# Tuning an antibody against a VRR-NUC domain-containing protein

The target is a VRR-NUC domain-containing protein, and the binder is an antibody Fv with a heavy chain (HC) and a light chain (LC).

Target sequence: MQTRRKRSLSKKTEDITECSPGTGKPLPSEHEEQCAFVSSFRKAFPGVRIIAVPNGGWRDIRTAARLKAEGVCRGVPDLFIPEWGLWIEMKRQKGGAVSDAQKDWLEYLDGIGYGAVVCCGAAEAMNAVLAWREAVKDGCLSIRLG

Starting design: VH: QVQLQQSDAELVKPGASVKISCKASGYNFTYFYMHWVKQKPEQGLEWIGYILAYIDWTKYNEKFKGKATLTADKSSSTAYMQLNSLTSEDSAVYFCKMSALGYWGQGTTLTVSS VL: DIVMTQSQKFMSTSLGNRVSVTCKASQNIGNILAWFQQKPGQSPKTLIYSASNRASGVPDRFTGSGSGTDFTLTINNVQSEDLAEYFCQQLRNPPYTFGGGTKLEIK

Co-folded model of the target and the binder:
């Protein structure tokens, strides 16, 4: 079970069968995918709240220490939909990797009753949300969120 | 409506292999964890492992490494568990379940008999 | 591996009574424990998650309590449909181990 280890440090990539061949333009960044998804989500589900969790980037030592003391954790999924109990880790359509810290968080969230999904691109995130909403609405997961 | 439909009961001989299926309907199951559990009447329940098919991620109970292999076929919306080198100790009911705390399939009875 | 122990294999009670099913973990699991109900001939169903949270559709007479290593499922006002086997499972660390089960009989 070896995923790609690097968070794209090696740009010389071996092609993985990807989500979308694309338009010949560079694929959107993870940031761009997250923005596109949040925009689409808000249009599709007015009034349902979605929040982003700040994931650390590189910081100087004093900034990193302050954020950690304030409770910022590595690997927390990027987005949370409180009403539906769904956590979403956003990735680019191709080349995104899931770190060990992210896997640990996703596994933990699953075990305490949340939805925990990885989505490679905004379209896939919308599909996962729709699947999760049907599952919760249908009572098939039998989890009461409080 | 989300349902998990498992394959029919199996009667197999020692040394053989079997592949138990779990067909998910009503949504694309590959975004979510699929767990597998073994149940024997006197020995209770054992967690076998999970698959998160969307990112090809599996985790196994060490006890079942080499015994069980978890796979998925996205086009048929079906998760699979293959059990190898069967012995009478593998006779049990096997469940798939959606997420750690979600729905369970109806179970597949495996009988390994000489 | 974390060993989950349900010391009572069988329990018998009457309608309307209160019954408590216990589960002990071999090490601290915080509150990351679930309770499942399995009625005769059926698949298990989640009753309680994170030690004390009722799953959707579970009657209020089912309550979970405990943390760390000692956990209890309490069934108040026992009803005939509560005839089942009850299992705990820790979801703290893989492998996600189950207790041995407690069969509840209704007189």
């Amino acid at each position: 079970m070896q995923t790609r280890r690097k968070r794209s440090l090696s740009k010389k990539t071996e092609d993985i069968t990807e989500c979308s061949p694309g338009t010949g333009k560079p694929l959107p960044s993870e940031h761009e995918e997250q923005c596109a998804f949040v925009s689409s989500f808000r249009k599709a589900f007015p009034g349902v709240r979605i929040i982003a969790v700040p994931n650390g980037g590189w910081r100087d030592i004093r900034t990193a220490a302050r954020l950690k003391a304030e409770g910022v954790c590595r690997g927390v999924p990027d987005l949370f939909i409180p009403e539906w109990g769904l956590w979403i880790e956003m990735k680019r359509q191709k080349g995104g990797a899931v770190s060990d810290a992210q896997k640990d968080w996703l596994e933990y969230l699953d075990g305490i009753g949340y939805g925990a999904v990885v989505c490679c691109g905004a379209a896939e995130a919308m599909n996962a949300v729709l699947a999760w909403r049907e599952a919760v609405k249908d009572g098939c997961l039998s989890i009461r969120l409080g | 409506q989300v349902q998990l439909q498992q394959s029919d009961a199996e009667l197999v001989k020692p040394g053989a292999s079997v592949k138990i299926s779990c067909k998910a309907s009503g949504y694309n199951f590959t975004y979510f964890y699929m767990h597998w559990v073994k149940q024997k009447p006197e020995q209770g329940l054992e967690w076998i492992g999970y698959i998160l098919a969307y990112i090809d991620w599996t985790k196994y109970n060490e006890k079942f490494k080499g015994k069980a292999t978890l796979t998925a076929d996205k086009s048929s919306s079906t998760a699979y568990m293959q059990l190898n080198s069967l012995t009478s100790e593998d006779s049990a009911v096997y469940f798939c379940k959606m997420s750690a705390l979600g729905y369970w399939g109806q179970g597949t009875t495996l009988t390994v008999s000489s | 591996d974390i060993v989950m122990t349900q010391s009572q294999k069988f329990m018998s009670t009457s309608l309307g009574n209160r019954v408590s099913v216990t589960c002990k973990a071999s090490q601290n699991i915080g509150n990351i424990l679930a309770w499942f109900q399995q009625k005769p001939g059926q698949s298990p169903k989640t009753l309680i998650y994170s030690a004390s949270n009722r799953a959707s559709g579970v009657p209020d007479r089912f309550t979970g309590s405990g943390s760390g290593t000692d956990f209890t499922l309490t069934i108040n006002n026992v009803q005939s449909e509560d005839l089942a086997e009850y299992f705990c499972q820790q979801l703290r660390n893989p492998p996600y181990t189950f207790g041995g089960g407690t069969k509840l009989e209704i007189k």

The site spans helical residues from Lys103 to Ile112 and from Glu124 to Asp138, the strand between them, and a loop running to Arg144. Binder residues always carry HC or LC, and unlabelled residues belong to the target. Numbering is sequential along each chain and follows no antibody scheme.

Every structure and binding outcome here is a computational prediction, not a measurement. Each variant is compared with the baseline, the best design so far, and its mutations carry forward only if it ranks higher.

## HC tyrosine 31 to leucine, LC alanine 55 to serine

Problem: HC Tyr31 hydrogen-bonds to Glu124 and rests against Asn127 and Ala128, while LC Ala55 touches Ser142. How do leucine and serine fare?

Solution: The variant ranks far lower. HC Leu31 contacts Val117 and Ala128 but cannot bond to Glu124, and LC Ser55 only grazes the loop. The lost hydrogen bond may matter, though either mutation could be responsible.

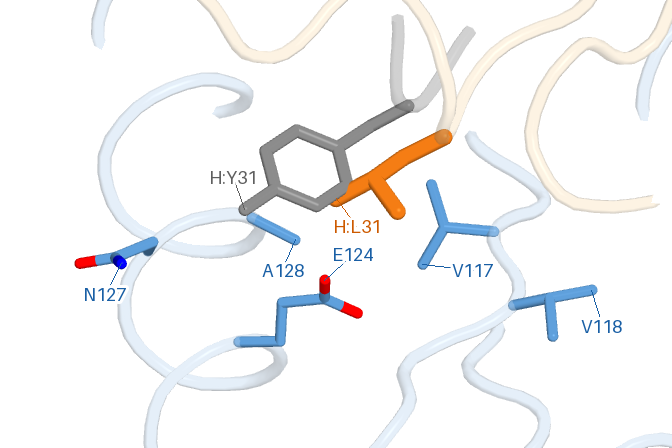
HC tyrosine 31 to leucine near Glu124 and Ala128, with the old side chain gray, the new one orange and target residues blue. Dashes in these pictures mark polar contacts in a single prediction; some don't hold up in repeat predictions, and the text doesn't count them.

## HC tyrosine 33 to serine, HC leucine 101 to alanine

Problem: HC Tyr33 lies against Leu106 and Asp110 and bonds to the Glu107 backbone. HC Leu101 contacts Ile112 and Ile143. What happens when both shrink?

Solution: Predicted affinity decreases sharply. The complex cannot be modelled reliably, so lost nonpolar packing is only a plausible explanation.

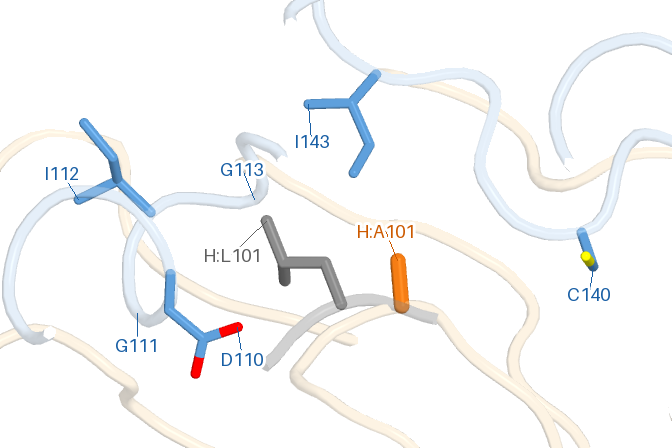
HC leucine 101 to alanine, near Ile112 and Ile143.

## HC tyrosine 103 to histidine

Problem: HC Tyr103 touches Gly139 and Cys140, bonds to the Gly139 backbone, and shares a main-chain hydrogen bond with Cys140. What does a smaller ring do?

Solution: Histidine is predicted to improve binding and joins the baseline. It makes the same contacts, which leaves the gain unexplained.

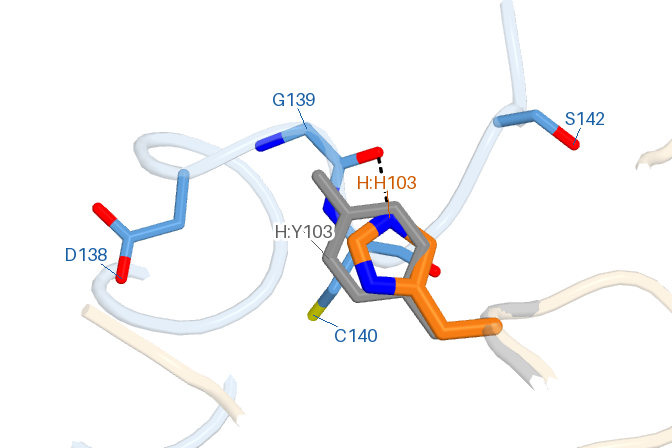
HC tyrosine 103 to histidine, near Gly139 and Cys140.

## HC leucine 101 to serine

Problem: In this baseline, HC Leu101 contacts Ile112 and bonds through its backbone to Ser142. How does a small polar residue compare?

Solution: The variant is a poorer predicted binder. HC Ser101 keeps the backbone bond but loses Ile112. With no other mutation present, this suggests that leucine's hydrophobic contact is useful.

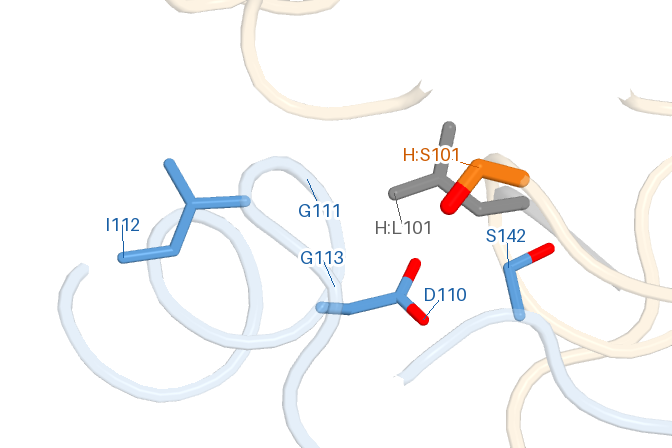
HC leucine 101 to serine, near Ile112 and Ser142.

## HC phenylalanine 32 to isoleucine, HC leucine 101 to histidine

Problem: HC Phe32 sits against Val117, Ala131 and Trp132, while HC Leu101 meets Ile112 and Ser142. What if one loses a ring and the other gains one?

Solution: The pair is predicted to diminish binding greatly. HC Ile32 retains only Trp132. HC His101 leaves Ile112 and bonds to the Gly111 and Gly113 backbones. These polar bonds apparently cannot repay the hydrophobic packing lost at two positions.

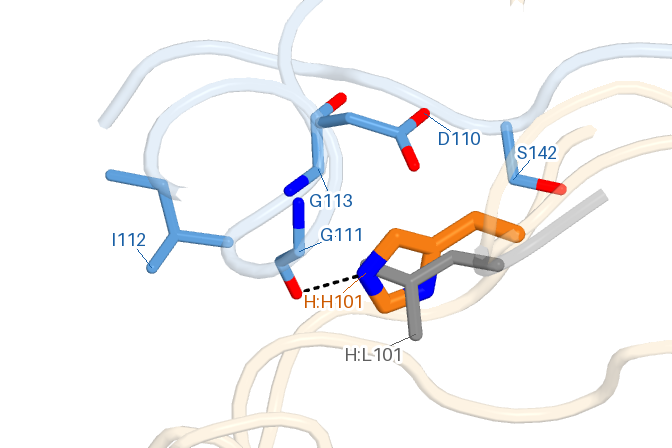
HC leucine 101 to histidine, near Gly111, Ile112 and Gly113.

## HC tyrosine 31 to histidine, HC glycine 102 to isoleucine

Problem: HC Tyr31 bonds to Glu124, and HC Gly102 just brushes Cys140 and Leu141. What follows from placing histidine and isoleucine here?

Solution: This variant ranks much lower. HC His31 still bonds to Glu124, and HC Ile102 presses against Trp132, Cys140 and Leu141. However, the antibody shifts, and HC His103 loses its main-chain bond to Cys140. Added bulk at HC position 102 may displace the loop, though neither mutation is tested alone.

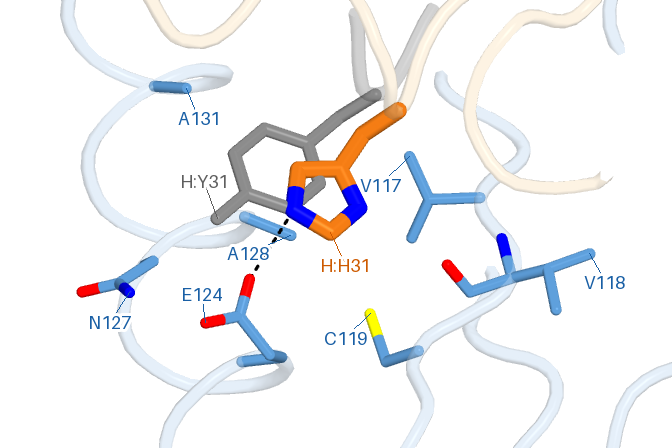
HC tyrosine 31 to histidine, near Val117, Val118 and Glu124.

## HC tyrosine 50 to histidine, LC proline 94 to histidine

Problem: HC Tyr50 touches and hydrogen-bonds to Glu107, which LC Pro94 scarcely reaches. How do two histidines suit this glutamate?

Solution: Predicted affinity decreases. LC His94 gains contact with Glu107, but HC His50 hardly touches it. Histidine is probably too short to reproduce the bond from tyrosine's hydroxyl.

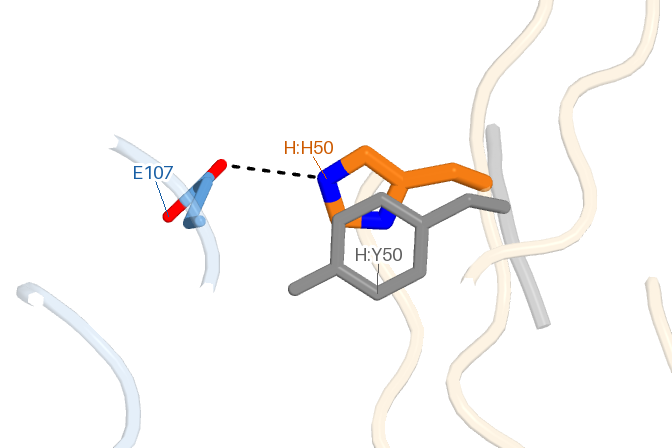
HC tyrosine 50 to histidine, near Glu107.

## HC aspartate 56 to threonine, HC tryptophan 57 to arginine

Problem: HC Asp56 touches Arg5, and HC Trp57 lies along Lys103 and Glu107. What does making this loop more positive do?

Solution: It gives a far poorer predicted binder, with no dependable placement on the target. Losing the broad ring or bringing positive charge near Lys103 and Arg5 could contribute.

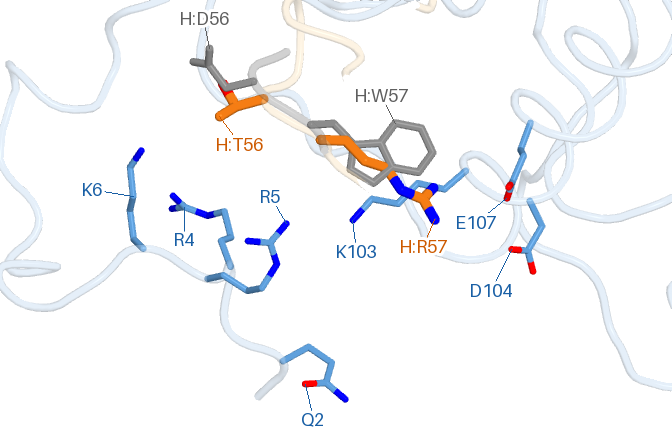
HC tryptophan 57 to arginine and HC aspartate 56 to threonine, near Arg5, Lys103 and Glu107.

## HC tyrosine 54 to phenylalanine, LC tyrosine 49 to threonine

Problem: HC Tyr54 covers Val118 through Cys120 and bonds to Glu124 and the Cys120 backbone. LC Tyr49 contacts Ile143 and Arg144, bonding to the latter's backbone. What happens without these tyrosines?

Solution: The mutations are predicted to impair binding severely. HC Phe54 keeps the packing but, lacking a hydroxyl, loses both bonds. LC Thr49 merely skims Ser142. Either loss could account for the drop.

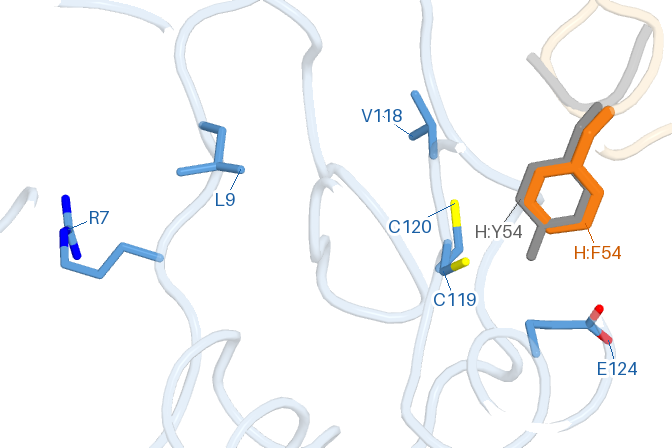
HC tyrosine 54 to phenylalanine, near Val118, Cys120 and Glu124.

## HC phenylalanine 32 to aspartate, LC leucine 91 to phenylalanine

Problem: HC Phe32 occupies the patch formed by Val117, Ala131 and Trp132, and LC Leu91 rests on Gly111. How do an acid and a ring compare?

Solution: The variant ranks far lower, and its modelled position is uncertain. Burying a charge in a hydrophobic patch is probably costly, and LC Phe91 might also crowd the helix.

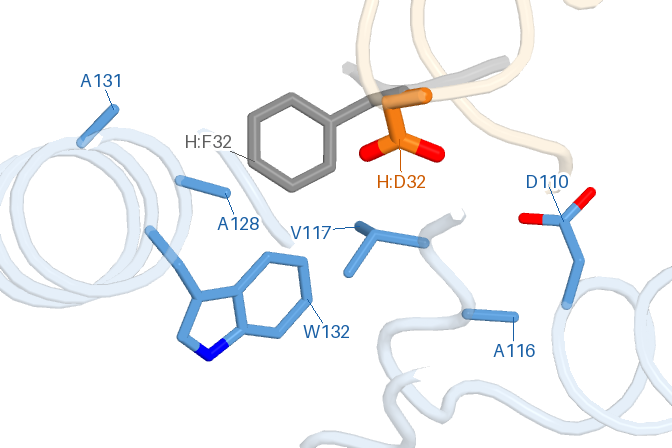
HC phenylalanine 32 to aspartate, near Val117, Ala131 and Trp132.

## HC asparagine 28 to isoleucine, HC alanine 53 to glutamine

Problem: HC Asn28 grazes Ala131, and HC Ala53 has no consistent target contact. What comes of replacing them?

Solution: Predicted affinity decreases steeply. Neither new residue gains a contact, while HC His35 loses its bond to Asp110 and HC Leu101 loses Ile112. Local contacts do not explain this, so the effect may be indirect, through loop shape.

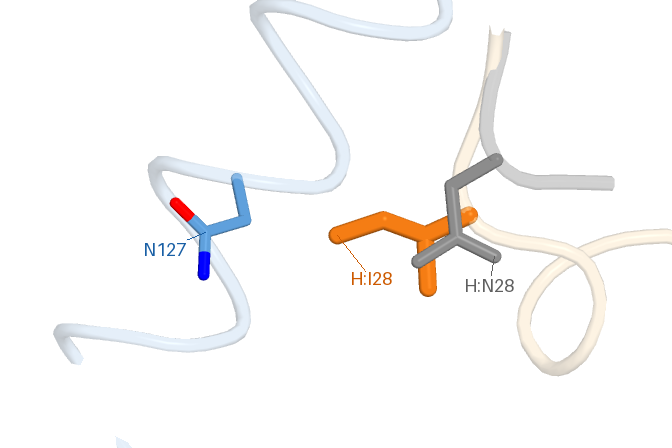
HC asparagine 28 to isoleucine, near Asn127.

## HC serine 99 to arginine

Problem: HC Ser99 makes only glancing contact with Asp110 and Leu141. What does a long, positive side chain do?

Solution: Predicted affinity is essentially unchanged, so the baseline stays. HC Arg99 forms a salt bridge with Asp110, touches Trp132 and bonds to the Tyr114 backbone. Meanwhile, HC His35 loses its Asp110 bond and HC Tyr33 loses Leu106, so gains and losses may cancel.

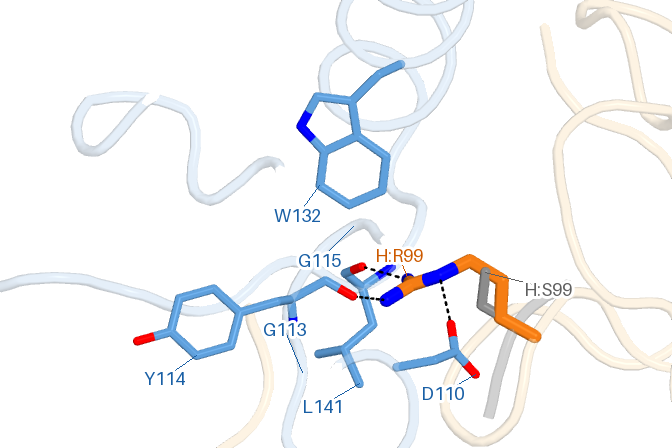
HC serine 99 to arginine, near Asp110, Tyr114 and Trp132.

## HC leucine 101 to histidine, LC serine 56 to glutamate

Problem: HC Leu101 contacts Ile112, and both it and LC Ser56 bond through their backbones to Ser142. How do histidine and glutamate fare?

Solution: Together they are predicted to diminish binding. HC His101 bonds to the Gly111 backbone and touches Gly113, while LC Glu56 only brushes Gly139 and Ser142. Losing Ile112 and both Ser142 bonds is a likely cause.

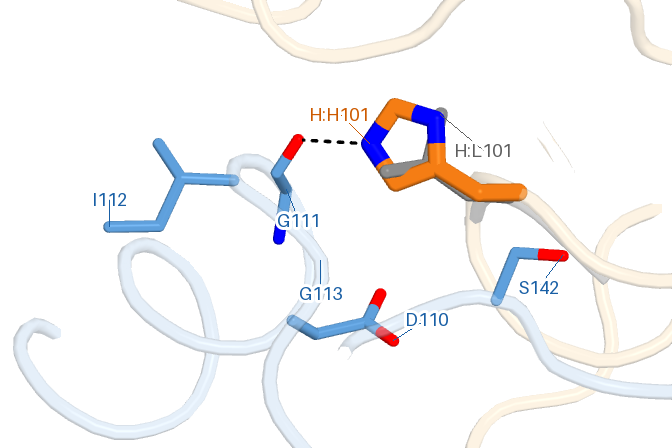
HC leucine 101 to histidine, near Gly111, Gly113 and Ser142.

## HC aspartate 56 to glycine, HC leucine 101 to alanine

Problem: HC Asp56 touches Arg5, while HC Leu101 meets Ile112 and Ser142. What does trimming both do?

Solution: The variant ranks lower. HC Gly56 has no lasting contact, and HC Ala101 scarcely reaches Ser142. This fits a preference for leucine's reach, although glycine's flexibility may also contribute.

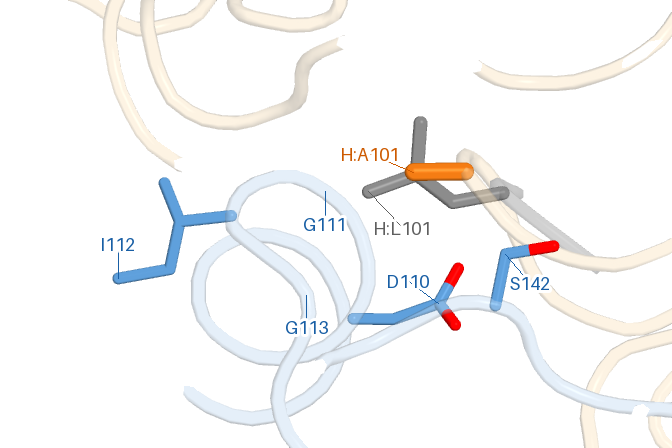
HC leucine 101 to alanine, near Ile112 and Ser142.

## HC serine 99 to asparagine, HC histidine 103 to leucine

Problem: HC Ser99 skims Asp110 and Leu141, while HC His103 touches and bonds to Gly139 and Cys140. How do asparagine and leucine compare?

Solution: The pair is predicted to boost binding, and both mutations enter the baseline. HC Asn99 settles against Leu141. HC Leu103 gives up Gly139 but keeps its Cys140 contact and main-chain bond. Elsewhere, LC Tyr96 gains a bond to Glu107. A closer fit around Leu141 may help, but neither mutation can be credited alone.

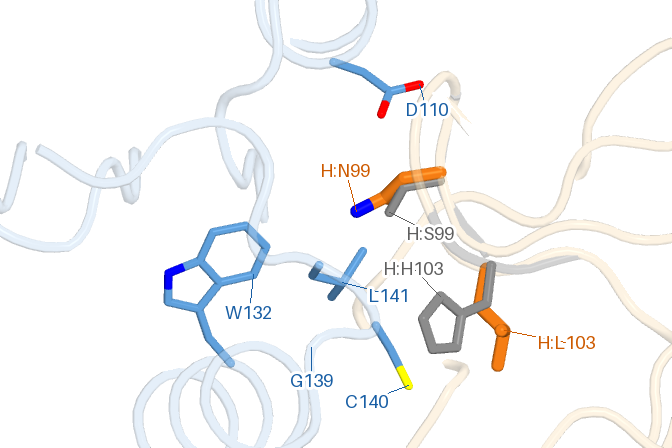
HC histidine 103 to leucine and HC serine 99 to asparagine, near Gly139, Cys140 and Leu141.

## HC tyrosine 33 to serine, HC leucine 101 to alanine, on the updated baseline

Problem: HC Tyr33 contacts Leu106, Asp110 and the Glu107 backbone, and HC Leu101 now touches Ile112 and Ile143. What does shrinking both do in this setting?

Solution: The result is again a much poorer predicted binder. HC Ser33 bonds to Asp110 and the HC Ala101 backbone to Ser142, but both lose their packing, and HC His35 loses its Asp110 bond. Small residues seem unable to cover this helix.

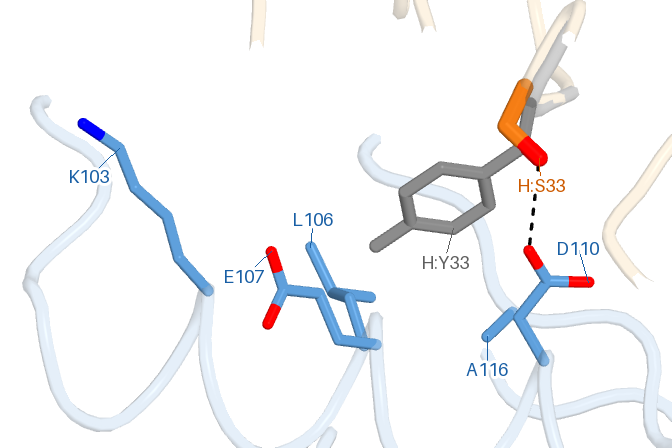
HC tyrosine 33 to serine, near Leu106, Glu107 and Asp110.

## HC asparagine 28 to aspartate, HC tyrosine 33 to phenylalanine

Problem: HC Asn28 grazes Ala131. HC Tyr33 lies against Leu106 and Asp110 and bonds to the Glu107 backbone. What follows from adding a charge and removing a hydroxyl?

Solution: Predicted affinity increases, and both mutations are kept. HC Phe33 retains the packing without the bond, and HC Asp28 remains peripheral. The ring appears to matter more than its hydroxyl, though the contacts do not explain the gain or show which mutation supplies it.

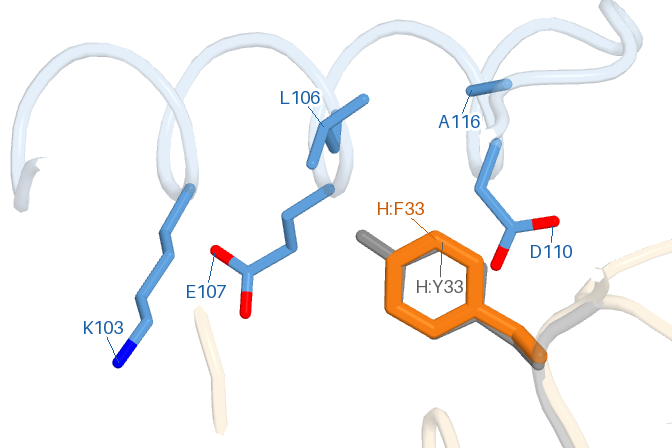
HC tyrosine 33 to phenylalanine, near Leu106, Glu107 and Asp110.

## What this target wants from a binder

The best design ranks far higher than the start, and its interface is predicted with confidence. It carries four HC mutations: asparagine 28 to aspartate, tyrosine 33 to phenylalanine, serine 99 to asparagine and tyrosine 103 to leucine.

Final design: VH: QVQLQQSDAELVKPGASVKISCKASGYDFTYFFMHWVKQKPEQGLEWIGYILAYIDWTKYNEKFKGKATLTADKSSSTAYMQLNSLTSEDSAVYFCKMNALGLWGQGTTLTVSS VL: DIVMTQSQKFMSTSLGNRVSVTCKASQNIGNILAWFQQKPGQSPKTLIYSASNRASGVPDRFTGSGSGTDFTLTINNVQSEDLAEYFCQQLRNPPYTFGGGTKLEIK

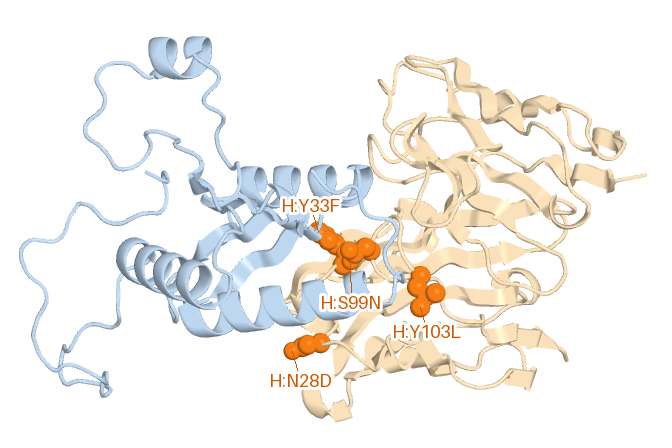
The final complex, with the target pale blue, the binder pale orange and side chains that differ from the start as orange spheres.

The predictions favor substantial hydrophobic side chains at the center: HC Phe32 against Val117, Ala131 and Trp132, a ring at HC position 33 over Leu106 and Asp110, and HC Leu101 against Ile112. Around them, they favor hydrogen-bond donors that reach the target's acids: HC Tyr31 and HC Tyr54 for Glu124, HC Tyr50 and LC Tyr96 for Glu107, and HC His35 for Asp110. Along the target's loop, they favor LC Tyr49 beside Arg144 and a main-chain bond from HC position 103 to Cys140, which needs no aromatic ring.

Most mutations come in pairs, so these preferences are largely inferred. The predictions argue against shrinking the central side chains or making them polar, replacing the tyrosines that reach glutamate side chains, adding bulk at HC position 102, and making the loop around HC Trp57 more positive. New contacts appear to offer little when they displace existing ones.